User: The target is a ketosteroid isomerase-like protein from Pseudomonadota.

Its sequence: MSTENNKALVAEFFAHFKRKDVQKALDMMSDDATWWIGGKPELFPMCGLKSKAEMGAILNELVPGTEDGLAITPSGMIAEGNKVACEAESYGVLGNGRVYNNEYHFLVELRDGKITAVKEYLDTMHTADVLKG

The starting minibinder: SYEEFFARFDHLERVELLMFAIPLYRRFVERNGLPYSKESAERFYEEFGDELVRKVEEYRRSAAQ

Folding the sequences together gives this model.
């Protein structure tokens, strides 16, 4: 698997959220894939390690609930071995009318053309503020 | 049931509830020796759904200060 192919897979993965194609994004993840969200649990209880199924349930509520999808736009990628480091920004209008416009670093691991792990680093204060309604 | 519990909430409320539920559900499953299954999740929300809602509301109040 080339590093350029891995970058393309990550870009394709994020593009599905903009299109509201959550199942297509999940299909790019292996069955045992994990998704970790950074943060301190006492300050950001929504952080931590999630299974594919757990994160899938969250995404299936979040993404269709947006007005026009959740755009996750890469601003740069570095790849080595089976890993892609991706800087990105999100944009989505949530069901409460508020704009979710976060800034990210994602570390994505891939194997055999499937995503096996996502580590998501973001502005936790923005997430907490926007979700509280 | 799971579906009946979540029918009370909009999409954003469901996102928040699902995220808050994960560590509680894991603890419930582990303490009771249960598999990670739909039946276990239904039992969890049946027994602890109201407590989960109260925890989210409490978090919202502290975050608003």
């Amino acid at each position: 698997m080339s590093t350029e192919n891995n970058k393309a897979l990550v870009a394709e993965f994020f593009a599905h959220f903009k299109r509201k194609d959550v199942q297509k994004a999940l299909d790019m993840m292996s069955d045992d894939a994990t998704w970790w969200i950074g943060g301190k649990p006492e300050l950001f209880p929504m952080c931590g390690l999630k299974s594919k199924a757990e994160m899938g349930a969250i995404l299936n509520e979040l993404v269709p609930g947006t007005e026009d999808g959740l755009a996750i736009t890469p601003s740069g990628m570095i790849a080595e071995g089976n890993k892609v480091a991706c800087e990105a920004e999100s944009y989505g209008v949530l069901g409460n009318g508020r704009v979710y416009n976060n800034e990210y670093h994602f570390l994505v691991e891939l194997r055999d053309g499937k995503i096996t792990a996502v580590k998501e680093y973001l502005d936790t204060m923005h997430t907490a503020d926007v979700l509280k309604g | 049931s799971y579906e009946e519990f979540f029918a009370r909430f909009d999409h954003l409320e469901r996102v928040e509830l699902l995220m808050f539920a994960i560590p509680l559900y894991r603890r419930f499953v582990e303490r009771n020796g249960l598999p990670y299954s739909k039946e276990s999740a239904e039992r969890f929300y049946e027994e602890f759904g109201d407590e989960l809602v109260r925890k989210v509301e409490e978090y919202r109040r502290s975050a608003a200060q």

Where is the site?

Advisor: It centers on the target's helical stretch from Glu54 to Gly65, flanked by Pro45, Met46, Leu49, Lys50, Leu94, Asn96 and the C-terminal helix. The binder's second helix lies across it. All structures and effects here are computed, with outcomes reflecting how a predicted interface is rated.

User: The binder's Leu12 touches target Leu94 and Asn96, while its Arg26 bonds to Glu54 and the Leu49 backbone. True or false: L12Y with R26E would cost predicted binding.

Advisor: True, a great deal. No reliable pose emerges. Glutamate may repel Glu54, though tyrosine's bulk could also contribute.

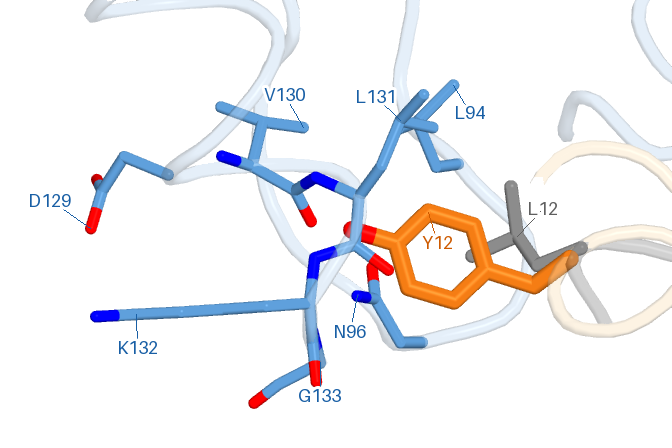
L12Y, overlaid on the earlier pose near Leu94 and Asn96, with old side chains gray, new ones orange and target residues blue. Here and below, any dashes link polar atoms that lie close in one sampled model; only those that persist from model to model count as bonds in the text.

User: Binder Tyr2 has no steady contact, and Ile22 meets target Lys50 and Glu54. Is Y2L with I22M a predicted downgrade?

Advisor: No, a lateral move, and not kept. Met22 touches Glu54 and Ile58, so another flexible hydrophobic chain seems acceptable.

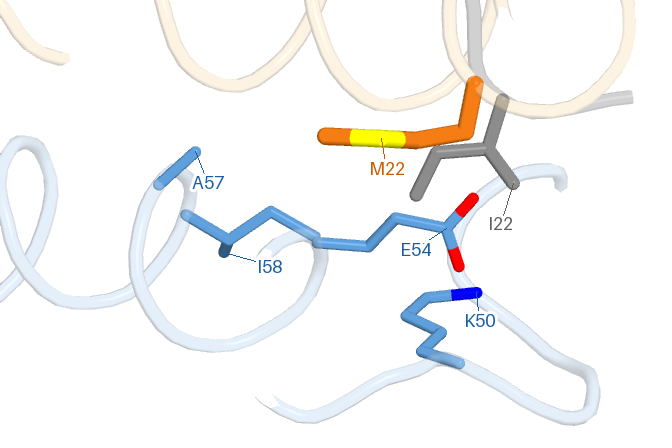
I22M near Glu54 and Ile58.

User: Binder Arg14 forms a salt bridge with target Glu61. Would R14H likely compromise the hold?

Advisor: Yes, severely, leaving no dependable modelled pose. Histidine, shorter and mostly neutral, probably cannot sustain that bridge.

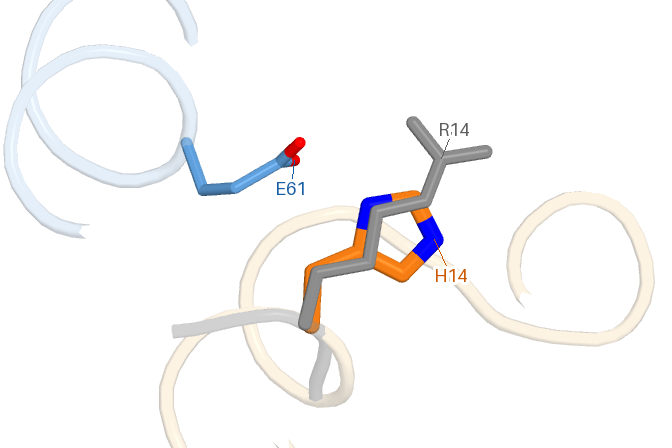
R14H near Glu61.

User: Binder His11 hydrogen-bonds to target Glu61 and touches Gly65. If we make H11P, do we lose predicted affinity?

Advisor: No, we gain it, making this the current lead. Pro11 only grazes Glu61, so contacts don't explain the gain. Proline may suit the start of the helix.

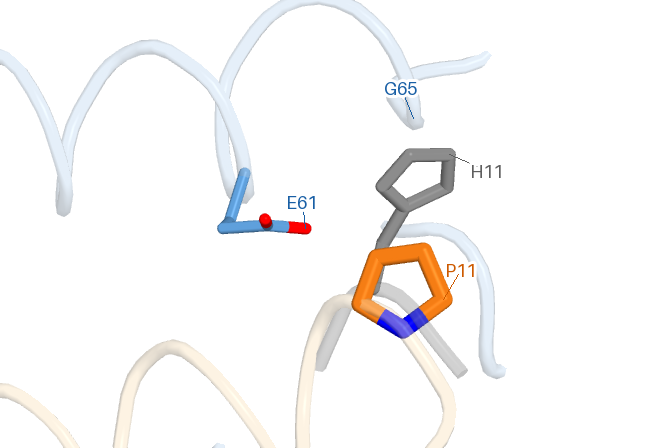
H11P near Glu61 and Gly65.

User: Binder Glu16 brushes target Met46 and Leu131. Explain what E16Q does in the prediction.

Advisor: It enhances predicted binding and is kept. Gln16 hydrogen-bonds to the Leu131 backbone, plausibly because an amide can donate a hydrogen where glutamate cannot. Binder Leu12 also shifts from Leu94 to Leu131.

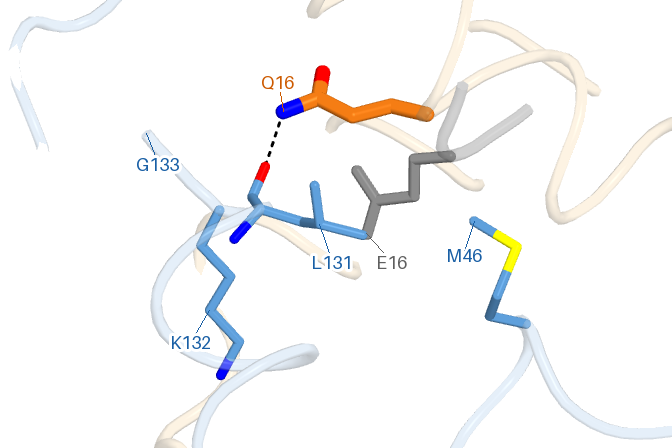
E16Q near Met46 and Leu131.

User: Binder Pro11 grazes target Glu61 and Gly65; Val15 touches Glu61, Leu62 and Leu131; Leu18 meets Ala57 and Ile58; Arg26 holds Glu54 and Leu49. With P11Q, V15L, L18V and R26I, is modelled binding tighter than the current lead's?

Advisor: No, far weaker, without a trustworthy pose. Losing Arg26's charge or reshaping the central packing could be responsible.

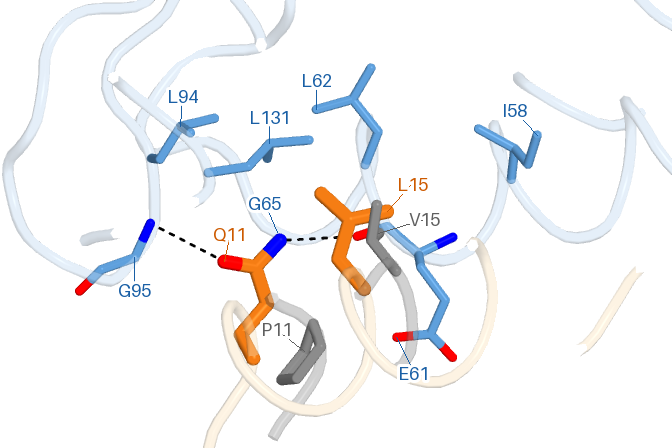
V15L and P11Q near Glu61, Leu62 and Gly65.

User: Besides Pro11's light contacts and Arg14's bridge, binder Leu12 touches target Asn96 and Leu131, and Arg60 skims Lys132. True or false: P11Y, L12M, R14S and R60N together would cost predicted binding.

Advisor: True, heavily, and the pose becomes uncertain. Losing Arg14 is a likely cause, given R14H, though it isn't isolated here.

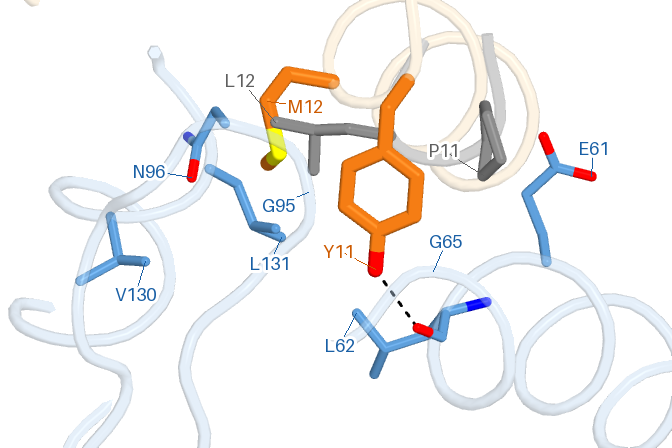
L12M and P11Y near Glu61, Gly65 and Asn96.

User: Binder Pro11 still just grazes target Glu61 and Gly65. Should P11K count as a predicted downgrade?

Advisor: No, it is about level, so proline stays. Lys11 forms a salt bridge with Glu61 and touches Pro64 and Gly65. Extra contacts here apparently need not help.

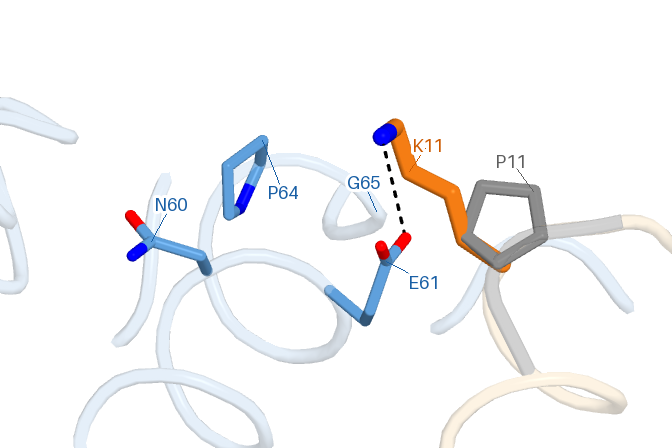
P11K near Glu61, Pro64 and Gly65.

User: Binder Tyr59 hydrogen-bonds to target Ala128's backbone and touches Leu131 and Lys132. Would Y59F, with P11H at that lightly touching proline, likely compromise the hold?

Advisor: Unlikely; the predicted hold tightens, and both mutations enter the current lead. His11 bonds to Glu61 again and touches Pro64 and Gly65, while Phe59 rests against Ala128, Leu131 and Lys132. Since histidine earlier trailed proline, a purely hydrophobic ring at 59 may be what helps, but neither mutation is isolated.

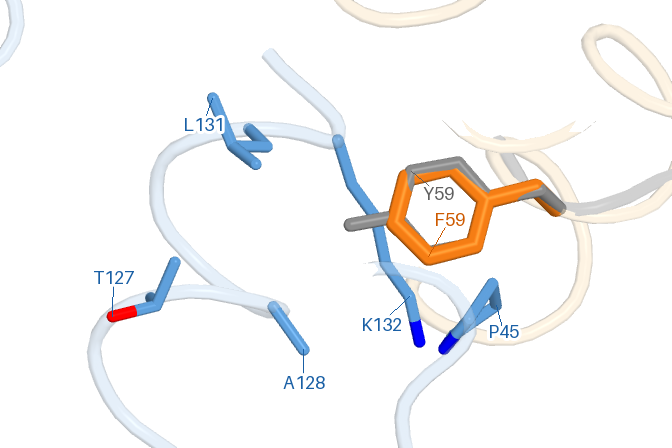
Y59F near Ala128, Leu131 and Lys132.

User: Binder His11 and Phe59 sit as described, Val15 touches target Glu61, Leu62 and Leu131, and Met19 covers Pro45 and Met46. If we make H11R, V15I, M19F and F59Y, does predicted affinity fall?

Advisor: Yes, sharply. Arg11 bridges to Glu61, but Ile15 and Tyr59 lose Leu131, and Phe19 leaves Pro45, reaching Ile37, Lys50 and Ile58. Larger side chains may unsettle the fit.

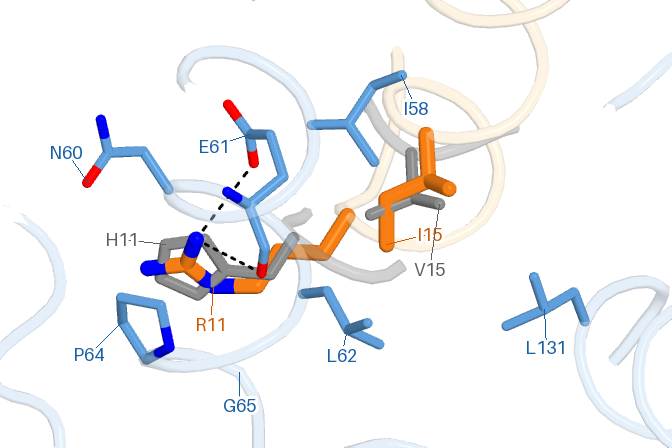
H11R and V15I near Glu61 and Leu62.

User: Binder Phe20 rests on target Pro45, and Val15 on Glu61, Leu62 and Leu131. Explain what V15I with F20K does to modelled binding.

Advisor: It greatly impairs predicted binding. Both positions keep their partners, but binder Phe59 loses Leu131 and Ser62 loses its hydrogen bond to Lys132. Isoleucine may crowd the center, or lysine may cover proline poorly.

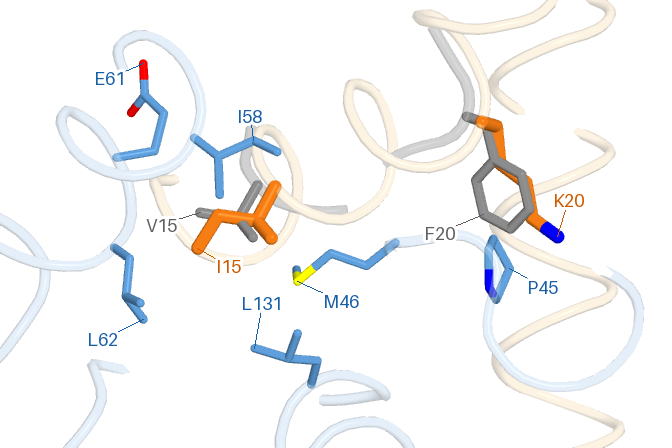
V15I and F20K near Leu62 and Pro45.

User: Binder Leu12 touches target Asn96 and Leu131, and Phe20 touches Pro45. Is the L12I, F20L variant predicted to bind more tightly than the current lead?

Advisor: No, much more weakly. Ile12 adds Leu94 and Leu20 keeps Pro45, though binder Met19 slips off Pro45. Aromatic rings stack well on proline, so losing this one may matter.

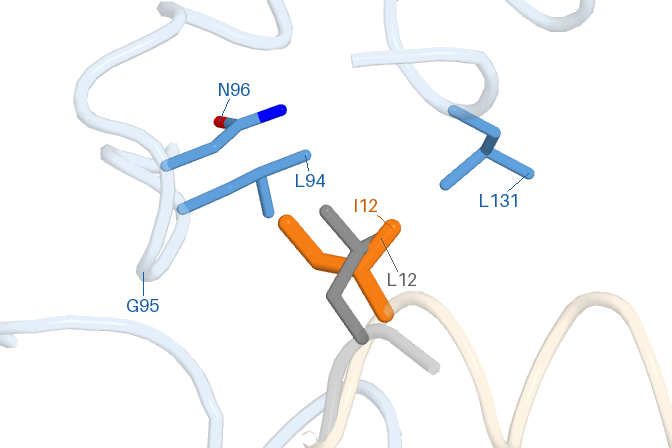
L12I near Leu94, Asn96 and Leu131.

User: From those same Leu12 and Phe20 contacts, true or false: L12M with F20Y would cost predicted binding.

Advisor: True, by a wide margin. Met12 trades Asn96 for Leu94, and Tyr20 keeps Pro45. Binder Met19 loses Pro45, Phe59 loses Leu131 and Ser62 loses its Lys132 bond. A ring alone seems insufficient, although the mutation at 12 could be responsible.

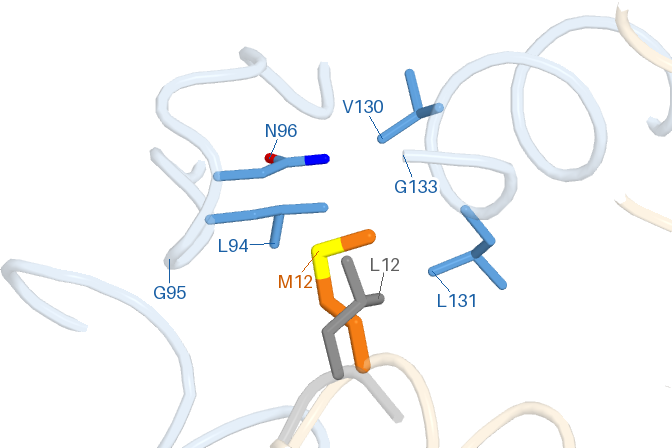
L12M near Leu94, Asn96 and Leu131.

User: Binder Asp10, in a loop, has no steady target contact. Is D10N a predicted downgrade?

Advisor: No, essentially a sideways step, and not adopted. Asn10 also stays clear of the target, which probably explains it.

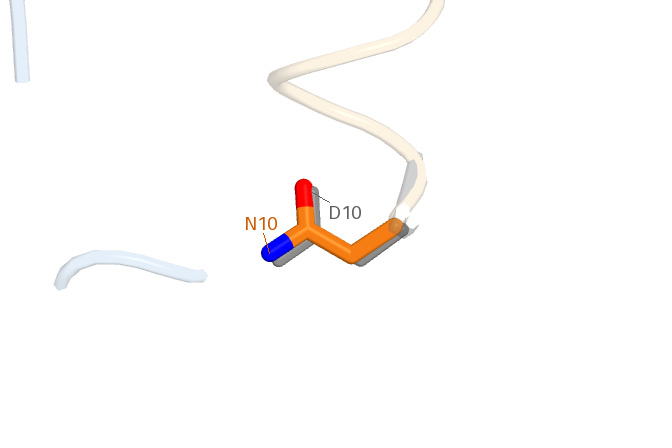
D10N, with no target residue close enough to draw.

User: Binder Ile22 lies against target Glu54 and Ile58. Would I22F likely compromise the hold?

Advisor: Yes, the predicted hold weakens. Phe22 has the same partners, so the rigid ring may fit less well than isoleucine or methionine.

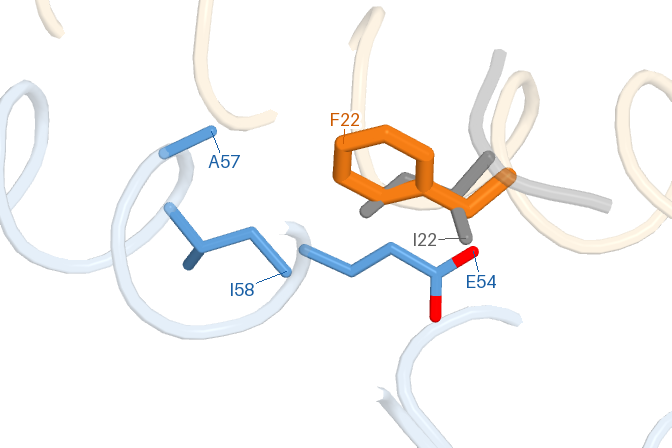
I22F near Glu54, Ala57 and Ile58.

User: Binder Asp10, Arg27, Pro35 and Glu42 all lack steady target contacts. If we make D10N, R27E, P35E and E42N, do we lose predicted affinity?

Advisor: No, we gain it, and all four join the current lead. None steadily touches the target, so contacts offer no explanation. D10N alone was neutral, suggesting the others contribute, perhaps through the binder's fold.

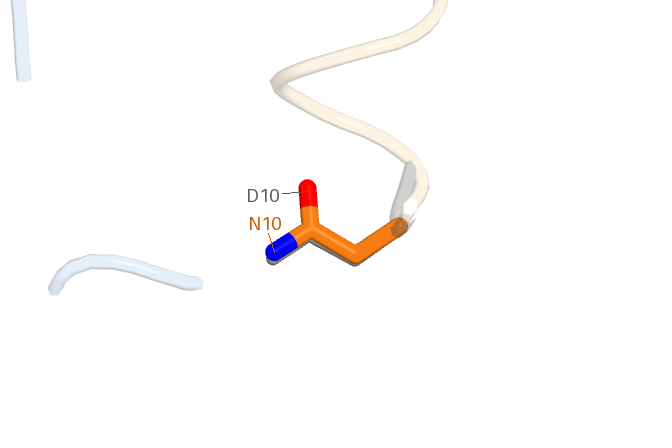
D10N, with no target residue within drawing range.

User: Binder Met19 covers target Pro45 and Met46. Explain what M19A does in the model.

Advisor: It impairs predicted binding. Ala19 still touches both, but a methyl group probably fills the space poorly. Binder Phe59 also loses Leu131.

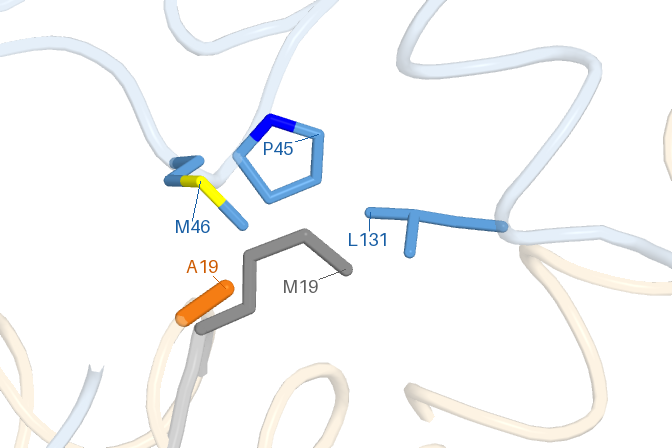
M19A near Pro45, Met46 and Leu131.

User: Binder Leu12 touches target Asn96 and Leu131; Val15, Glu61, Leu62 and Leu131; Ile22, Glu54 and Ile58; and Arg26, Glu54 and Leu49. With L12F, V15L, I22L and R26A, is predicted binding tighter than the current lead's?

Advisor: No, far weaker. Phe12 gains neighbors and Leu22 keeps its partners, but Leu15 swaps Glu61 for Met46, and binder Leu18 loses Ile58. Ala26 forfeits the salt bridge and backbone bond, a plausible but unisolated cause.

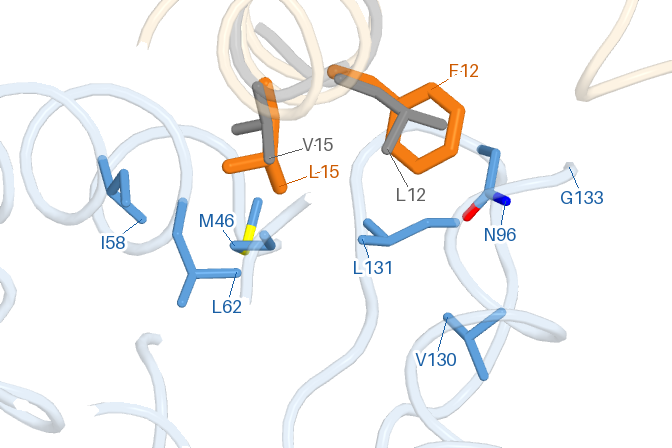
L12F and V15L near Asn96, Leu62 and Leu131.

User: Which design is best overall?

Advisor: The one carrying D10N, E16Q, R27E, P35E, E42N and Y59F, with His11 restored. Its interface is confidently modelled, and its predicted binding is far better than the start's.

Its sequence: SYEEFFARFNHLERVQLLMFAIPLYREFVERNGLEYSKESANRFYEEFGDELVRKVEEFRRSAAQ

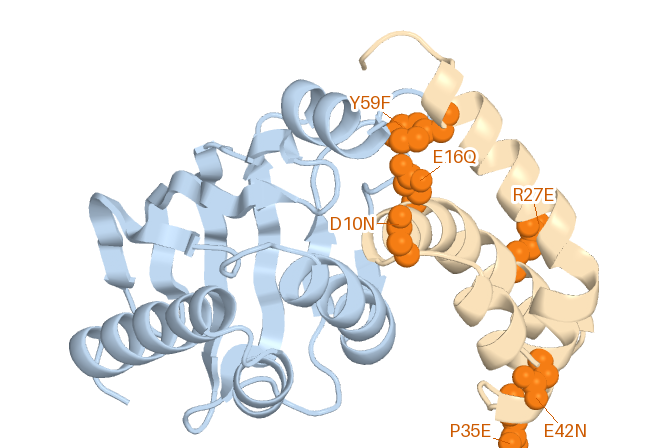
The final complex, with the target pale blue, the binder pale orange and side chains differing from the start as orange spheres.

User: What does this target want from a binder?

Advisor: The predictions favor a hydrophobic helix face anchored by arginines: binder Arg14 against target Glu61, and Arg26 against Glu54 and the Leu49 backbone. Between them, they favor small Val15 on Leu62, Leu18 on Ala57 and Ile58, Met19 on Pro45 and Met46, and a nonaromatic hydrophobic residue at 22. Around target Leu131, they favor Leu12, a neutral hydrogen-bond donor at 16 and probably Phe59, with Phe20 nearby on Pro45. Position 11 accepts histidine, proline or lysine.

They argue against losing Arg14, shrinking Met19 or placing a ring at 22. Every trial that replaces Leu12, Val15, Phe20 or Arg26 also fares far worse, though always with other mutations present, so the case for each is less certain.